# Redesigning a nanobody interface

The target is a bacterial group II intron maturase-specific domain-containing protein.

Target sequence: MSNKATKSICDTMRQWKLHRRTDKSLDELAQRINPVVRGWINYYGHFHKSALYRTFQHLNNILARWASRKYKRLRGHKRRAFLWLQCIAHRQRRLFAHWQLSQAKAGQ

Starting nanobody, numbered sequentially along the chain: DVQLVESGGGLVQPGGSLRLSCAASGRTISTYVMGWFRQAPGKAREFVVAINGDDHTNDAVSLEGRFTISRDNAKNTVYLQINSLRPEDTAVYYCASSALNWYFLGDDDELYDYWGQGTLVTVSS

The two are predicted to dock like this:
Amino acid sequence: MSNKATKSICDTMRQWKLHRRTDKSLDELAQRINPVVRGWINYYGHFHKSALYRTFQHLNNILARWASRKYKRLRGHKRRAFLWLQCIAHRQRRLFAHWQLSQAKAGQ
Amino acid sequence: DVQLVESGGGLVQPGGSLRLSCAASGRTISTYVMGWFRQAPGKAREFVVAINGDDHTNDAVSLEGRFTISRDNAKNTVYLQINSLRPEDTAVYYCASSALNWYFLGDDDELYDYWGQGTLVTVSS
């Protein structure tokens, strides 16, 4: 996966400004972005899994930042926000498209 | 309790290679995020590389792929392979572990709950 493609993906995620959408539920965020994320997985996921995983780390960072802004108990607690997100991802693996990729090993 | 013990540090010449080890007890490394950080004298601790429970890795781009993490689940040990050593790689190297076992790795030391004591790597000028 080229550096140009990686930059384009990251720019698109940045333009979403999800961290500001604390008026939305996590489900609503997923419905908004999943079609685009699924397209990236279908296009890049066969041959560029490692690079795609790194770009999806940025997406999970954005979601954790969103959670820390939405929920008072998570504010100022980055590790707690990531653990909260991990709990949801284990319980609802299909909620975000990129979470299903994270459950698959490379070459499976 | 979780303990992380680094070893393998020492004095090396520029251009050389070194492998650091981190033996873990109290936590099964195959299911948790394991990471390496380093701190040069007078500088902030910086992220080097991490591996998650799905065997996906994330490394600091500024280190140009010279640092590779691996693990041996049978020995409950993670390794840091350092190639093409430079004087600026001189630092104390820390192994760290997180309750995160998730595919996407954080490069932030706030995400890690257990730390080793560190092992010194000195690259001669």

All structures and binding changes described here are computational predictions, not experimental observations.

## 1. Asp59Trp + Asp113Trp

The Asp59Trp + Asp113Trp variant is predicted to engage the target much less strongly than the starting nanobody. Binder Asp59, in CDR2, only grazes target Arg54, but Asp113, in CDR3, forms a salt bridge with target Arg79. Tryptophan adds bulk and cannot supply that charge, and the variant has no reliable bound structure. The starting nanobody remains the working design.

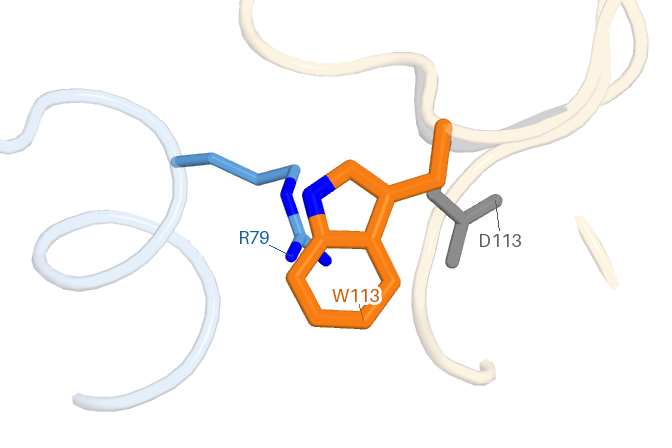
Asp113Trp is overlaid on the earlier pose beside target Arg79, with the old side chain gray, the new one orange and the target blue. Here and below, any dashes link polar atoms that lie close in one sampled model; only those that persist from model to model count as bonds in the text.

## 2. Asn101Thr + Glu110Ile

Swap in Asn101Thr + Glu110Ile, both in CDR3, and predicted binding stays about the same. Threonine preserves the hydrogen bonding to target Gln86 and also reaches His90. Isoleucine rests against target Lys78, which glutamate only brushed. Neighboring contacts are both gained and lost, perhaps cancelling out, and neither substitution is kept.

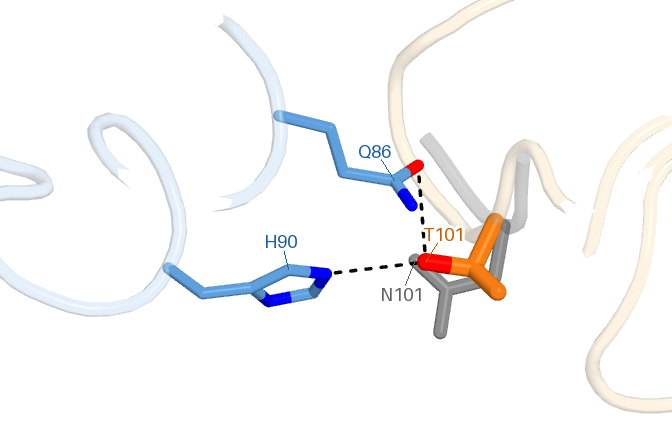
Asn101Thr is shown with target Gln86 and His90.

## 3. Tyr103Trp + Leu105Ile

The point to note about Tyr103Trp + Leu105Ile is that it weakens the modelled interaction. In CDR3, Tyr103 lies against target Tyr53, Phe56 and Ser102, while binder Leu105 contacts target Gln57 through packing and a backbone hydrogen bond. A larger ring or branching near the backbone may fit poorly, but the variant's placement is uncertain. Both substitutions are dropped.

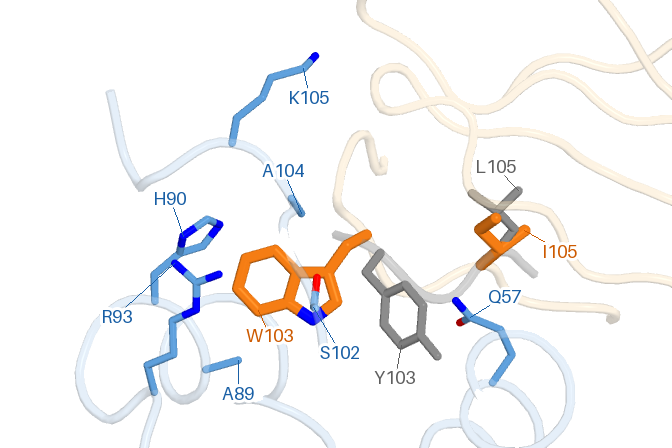
Tyr103Trp + Leu105Ile appears with target residues including Gln57, His90 and Ser102.

## 4. Phe104Leu + Asp108Leu

The Phe104Leu + Asp108Leu variant is computed to bind far less strongly than the working design. Within CDR3, Phe104 scarcely meets target Gln57, whereas Asp108 forms a salt bridge with target Lys78. Losing that charge is a plausible cause, though no dependable structure emerges. The pair is discarded.

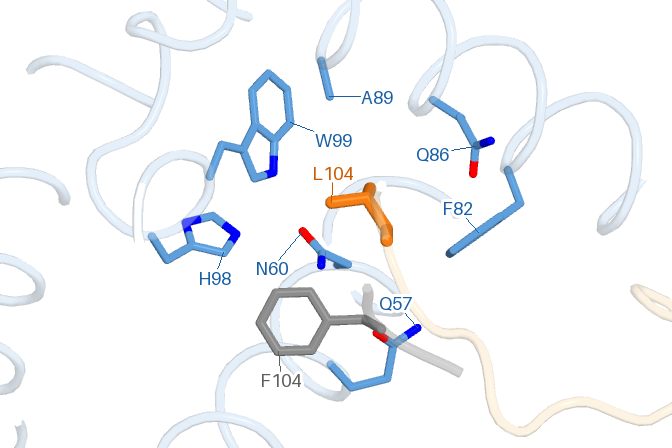
Phe104Leu is shown among target residues including Gln57, Phe82 and Trp99.

## 5. Asn101His + Gly106Tyr

Introduce Asn101His + Gly106Tyr and the nanobody becomes a weaker predicted binder. Its Asn101 hydrogen-bonds to target Gln86, while its Gly106 makes no lasting contact. Histidine might disturb that bonding, or tyrosine might restrict the CDR3 backbone; the new contacts cannot be assigned. The working design stands.

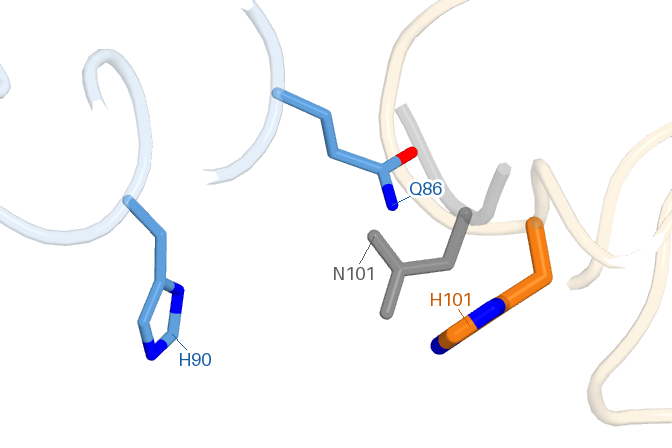
Asn101His appears beside target Gln86 and His90.

## 6. Asp113Gln

Asp113Gln greatly weakens the predicted interaction. Glutamine is polar but neutral, so it cannot reproduce the salt bridge to target Arg79, and no convincing pose results. This single substitution suggests that the lost charge also contributed to the outcome of variant 1. Aspartate stays.

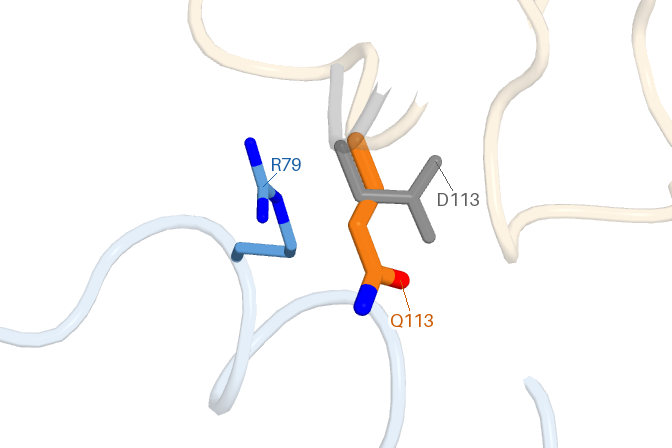
Asp113Gln is shown with target Arg79.

## 7. Asn52Asp + Leu105His

The Asn52Asp + Leu105His variant is predicted to engage the target more strongly than the working design. In CDR2, Asn52 had no stable partner, but aspartate, a good hydrogen-bond acceptor, bonds to and packs against target Tyr53. Binder His105 only skims target Gln57, and binder Tyr112 gains a backbone hydrogen bond to target Arg79. The CDR2 contact may explain the gain, although neither substitution is tested alone. Both are carried forward.

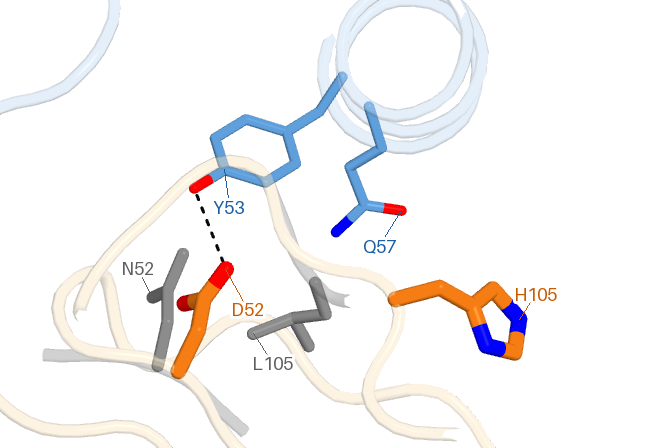
Asn52Asp + Leu105His appears with target Tyr53 and Gln57.

## 8. Tyr103Met + Leu111Phe

Swap in Tyr103Met + Leu111Phe and the nanobody ends up a stronger predicted binder. Its Tyr103 lay against a patch including target Tyr53, Phe56 and His98. Flexible methionine instead reaches target Phe82, Leu85, Gln86 and Trp99, a largely hydrophobic surface, with a backbone hydrogen bond to Asn60. Further along CDR3, Phe111 covers target Lys78, Arg79 and Phe82, as leucine did. Both enter the working design.

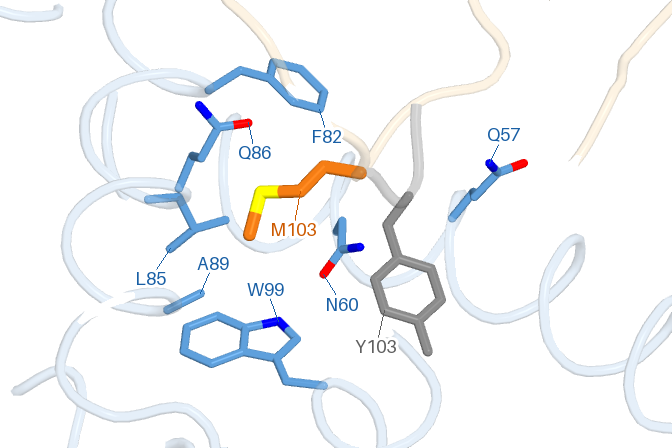
Tyr103Met is shown among target residues including Asn60, Phe82, Leu85 and Trp99.

## 9. Phe111Leu

The effect of the reversion Phe111Leu is to strengthen the computed interaction greatly. Leucine meets the same target residues, Lys78, Arg79 and Phe82, but its smaller size may let the loop settle better: binder Asn101 and His105 gain hydrogen bonds to the target backbone at Lys105 and Arg54, respectively. The reversion is kept. Only Tyr103Met now separates the working design from variant 7, so methionine accounts for the net gain since then.

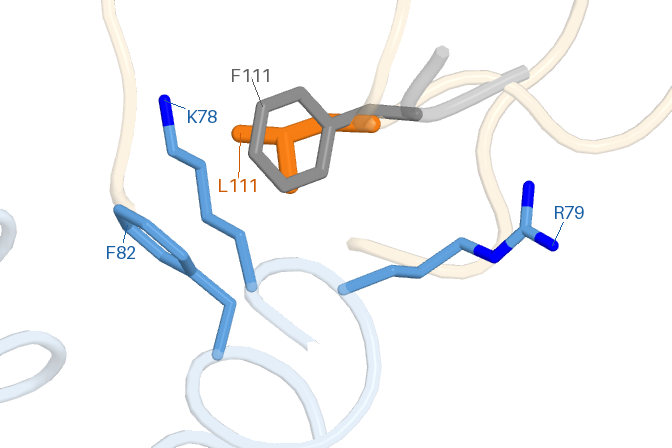
Phe111Leu appears with target Lys78, Arg79 and Phe82.

## 10. Asp108Gln

The Asp108Gln variant is expected to bind much less strongly than the working design. A neutral amide replaces the carboxylate paired with target Lys78, and the nanobody can no longer be placed reliably. This supports the charge explanation for variant 4. Aspartate is retained.

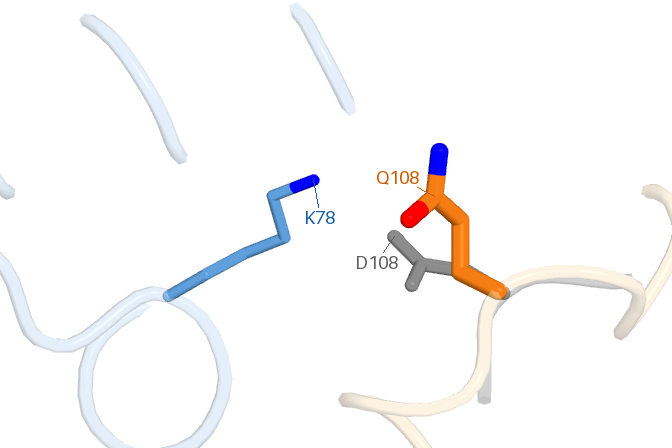
Asp108Gln is overlaid on the earlier pose beside target Lys78.

## 11. His56Ser + Leu111Val

Introduce His56Ser + Leu111Val and predicted binding becomes far weaker. In CDR2, serine keeps histidine's contact with target Tyr53 but loses Ser50. Valine still touches target Lys78 and Phe82 but misses Arg79, and binder Glu110 loses its salt bridge to target Lys78. New hydrogen bonds elsewhere apparently cannot offset the shorter side chains, and neither is kept.

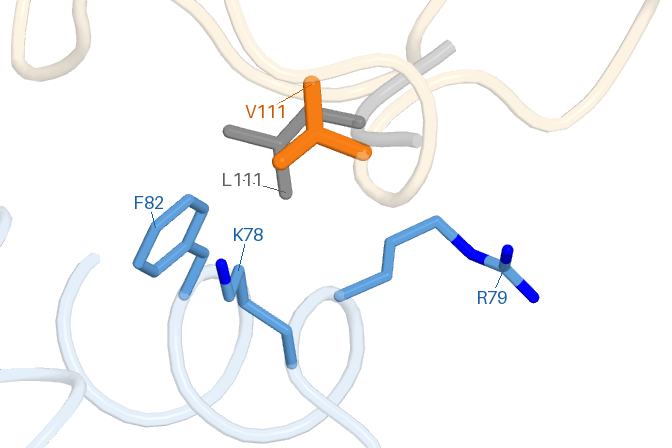
Leu111Val is shown with target Lys78, Arg79 and Phe82.

## 12. Leu100His

The point to note about Leu100His is that it sharply weakens the modelled interaction. This CDR3 leucine nestles against target Phe82, Leu83 and Gln86. A polar ring probably suits that mostly hydrophobic patch poorly, although histidine's position is unresolved. Leucine stays.

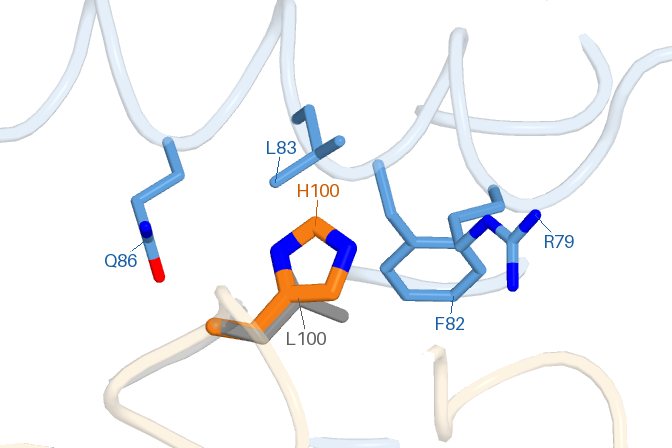
Leu100His is overlaid on the earlier pose near target Arg79, Phe82, Leu83 and Gln86.

## 13. Asp108Glu + Tyr112Trp

The Asp108Glu + Tyr112Trp variant is predicted to hold the target much less strongly than the working design. Glutamate preserves the charge facing target Lys78 but lengthens the side chain, while tryptophan enlarges a residue whose backbone bonds to target Arg79. Either could upset the geometry, and no trustworthy structure distinguishes them. Both are dropped.

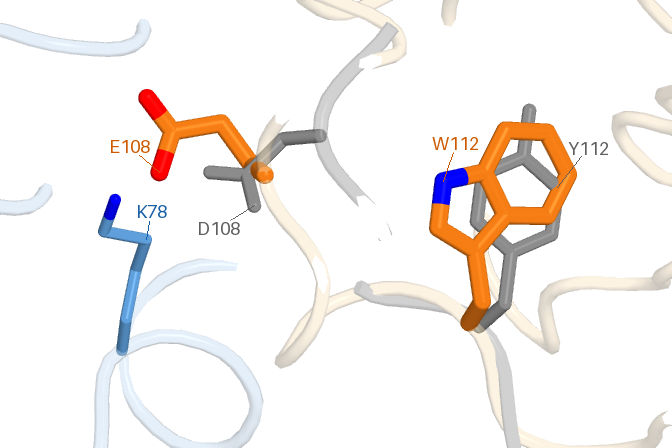
Asp108Glu + Tyr112Trp is overlaid on the earlier pose beside target Lys78.

## 14. Tyr32Ser + Ala99Lys

Swap in Tyr32Ser + Ala99Lys and the nanobody ends up a far weaker predicted binder. In CDR1, Tyr32 lies on target Gly107 and hydrogen-bonds to the backbone of Gln108; serine holds neither. In CDR3, Lys99 retains alanine's backbone bond to target Gln86, but binder Asn101 loses a hydrogen bond there. Either loss may matter, and the pair is discarded.

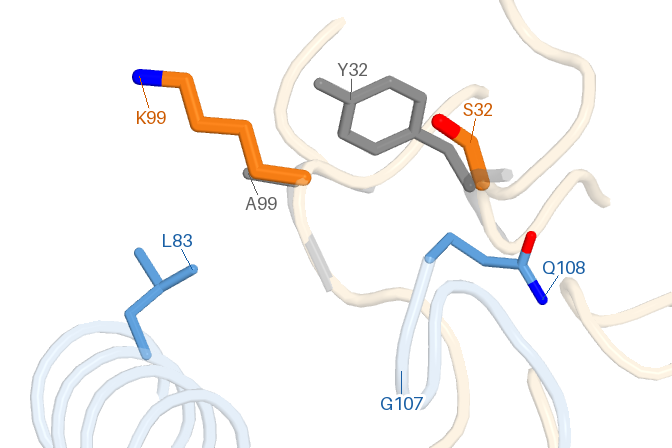
Tyr32Ser + Ala99Lys appears with target Leu83, Gly107 and Gln108.

## 15. Thr31Asp + Leu111Ala

Thr31Asp + Leu111Ala greatly weakens the computed interaction. Thr31, in CDR1, only brushes target Lys105 and Gly107, whereas binder Leu111 spans target Lys78, Arg79 and Phe82. Alanine is probably too small for that role, though the pose is uncertain and aspartate may contribute. Neither is adopted.

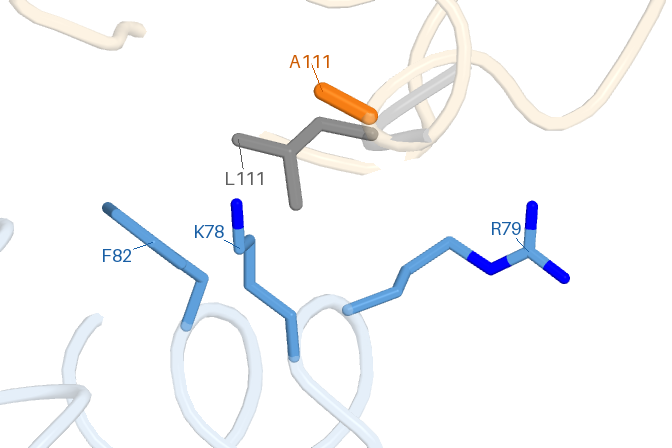
Leu111Ala is overlaid on the earlier pose near target Lys78, Arg79 and Phe82.

## 16. Asp54Gly + Asn101Thr

The Asp54Gly + Asn101Thr variant is expected to bind far less strongly than the working design. Asp54, in CDR2, hydrogen-bonds to target Tyr53, Ser102 and the backbone of Gln103 and Ala104; glycine merely grazes Ala104. Threonine keeps bonding to target Gln86 but loses His90 and Lys105. Its apparent tolerance in variant 2 points toward glycine as the cause, although the surrounding sequence has since changed. Both are dropped.

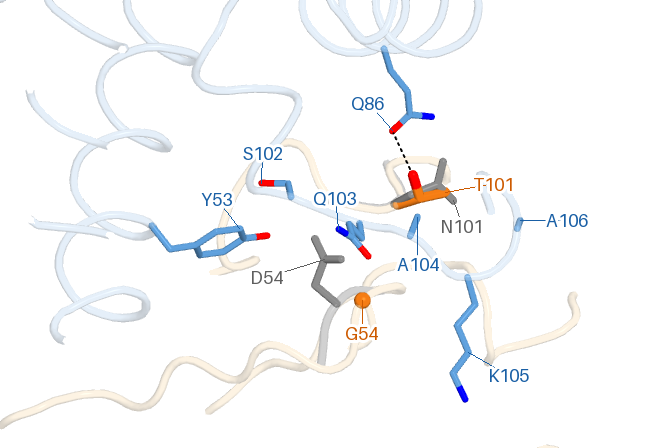
Asp54Gly + Asn101Thr is shown with target residues including Tyr53, Gln86, Ser102 and Ala104.

## 17. Asp108Asn

Introduce Asp108Asn and predicted binding becomes much weaker. Asparagine nearly matches aspartate in shape, yet the salt bridge to target Lys78 disappears with no stable contact in its place. Binder Asn101 and His105 also lose their bonds to the target backbone, suggesting that the charge anchors much of CDR3. Aspartate is retained.

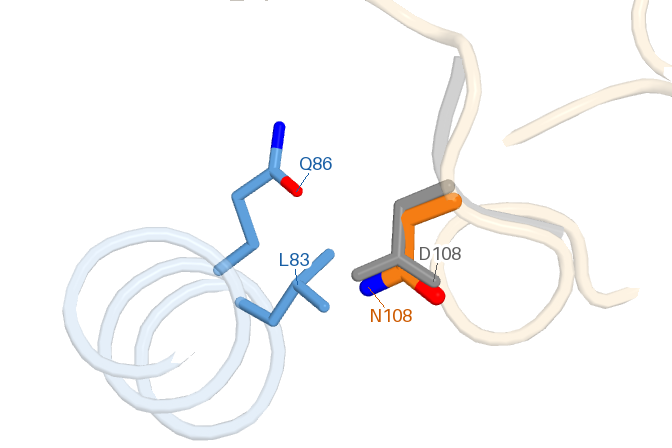
Asp108Asn appears near target Leu83 and Gln86, with the old binder overlaid on the new pose.

## The resulting design

The best design is variant 9, which carries Asn52Asp + Tyr103Met + Leu105His and is predicted to bind far more strongly than the starting nanobody.

Final sequence: DVQLVESGGGLVQPGGSLRLSCAASGRTISTYVMGWFRQAPGKAREFVVAIDGDDHTNDAVSLEGRFTISRDNAKNTVYLQINSLRPEDTAVYYCASSALNWMFHGDDDELYDYWGQGTLVTVSS

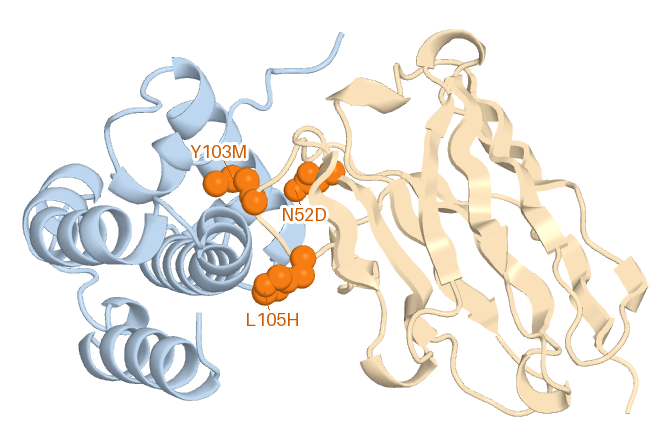
The whole complex shows the target in pale blue, the binder in pale orange and the substituted side chains as orange spheres.

## What this target wants from a binder

The predictions favor a CDR3 that combines acidic and hydrophobic side chains. Binder Asp108 pairs with target Lys78, and Asp113 lies against target Arg79, though without its initial salt bridge. Binder Leu100, Met103 and Leu111 surround target Phe82 with medium-sized nonpolar groups.

Polar contacts complete the interface. Binder Asp52, Asp54 and His56 gather around target Tyr53, binder Asn101 bonds to target Gln86, and binder Tyr32 reaches the target's C-terminus.

The predictions argue against neutralizing binder positions 108 or 113 and against histidine at 100 or phenylalanine at 111. With less certainty, because those substitutions came in pairs, they also disfavor shortening the side chains at 32, 54, 56 and 111.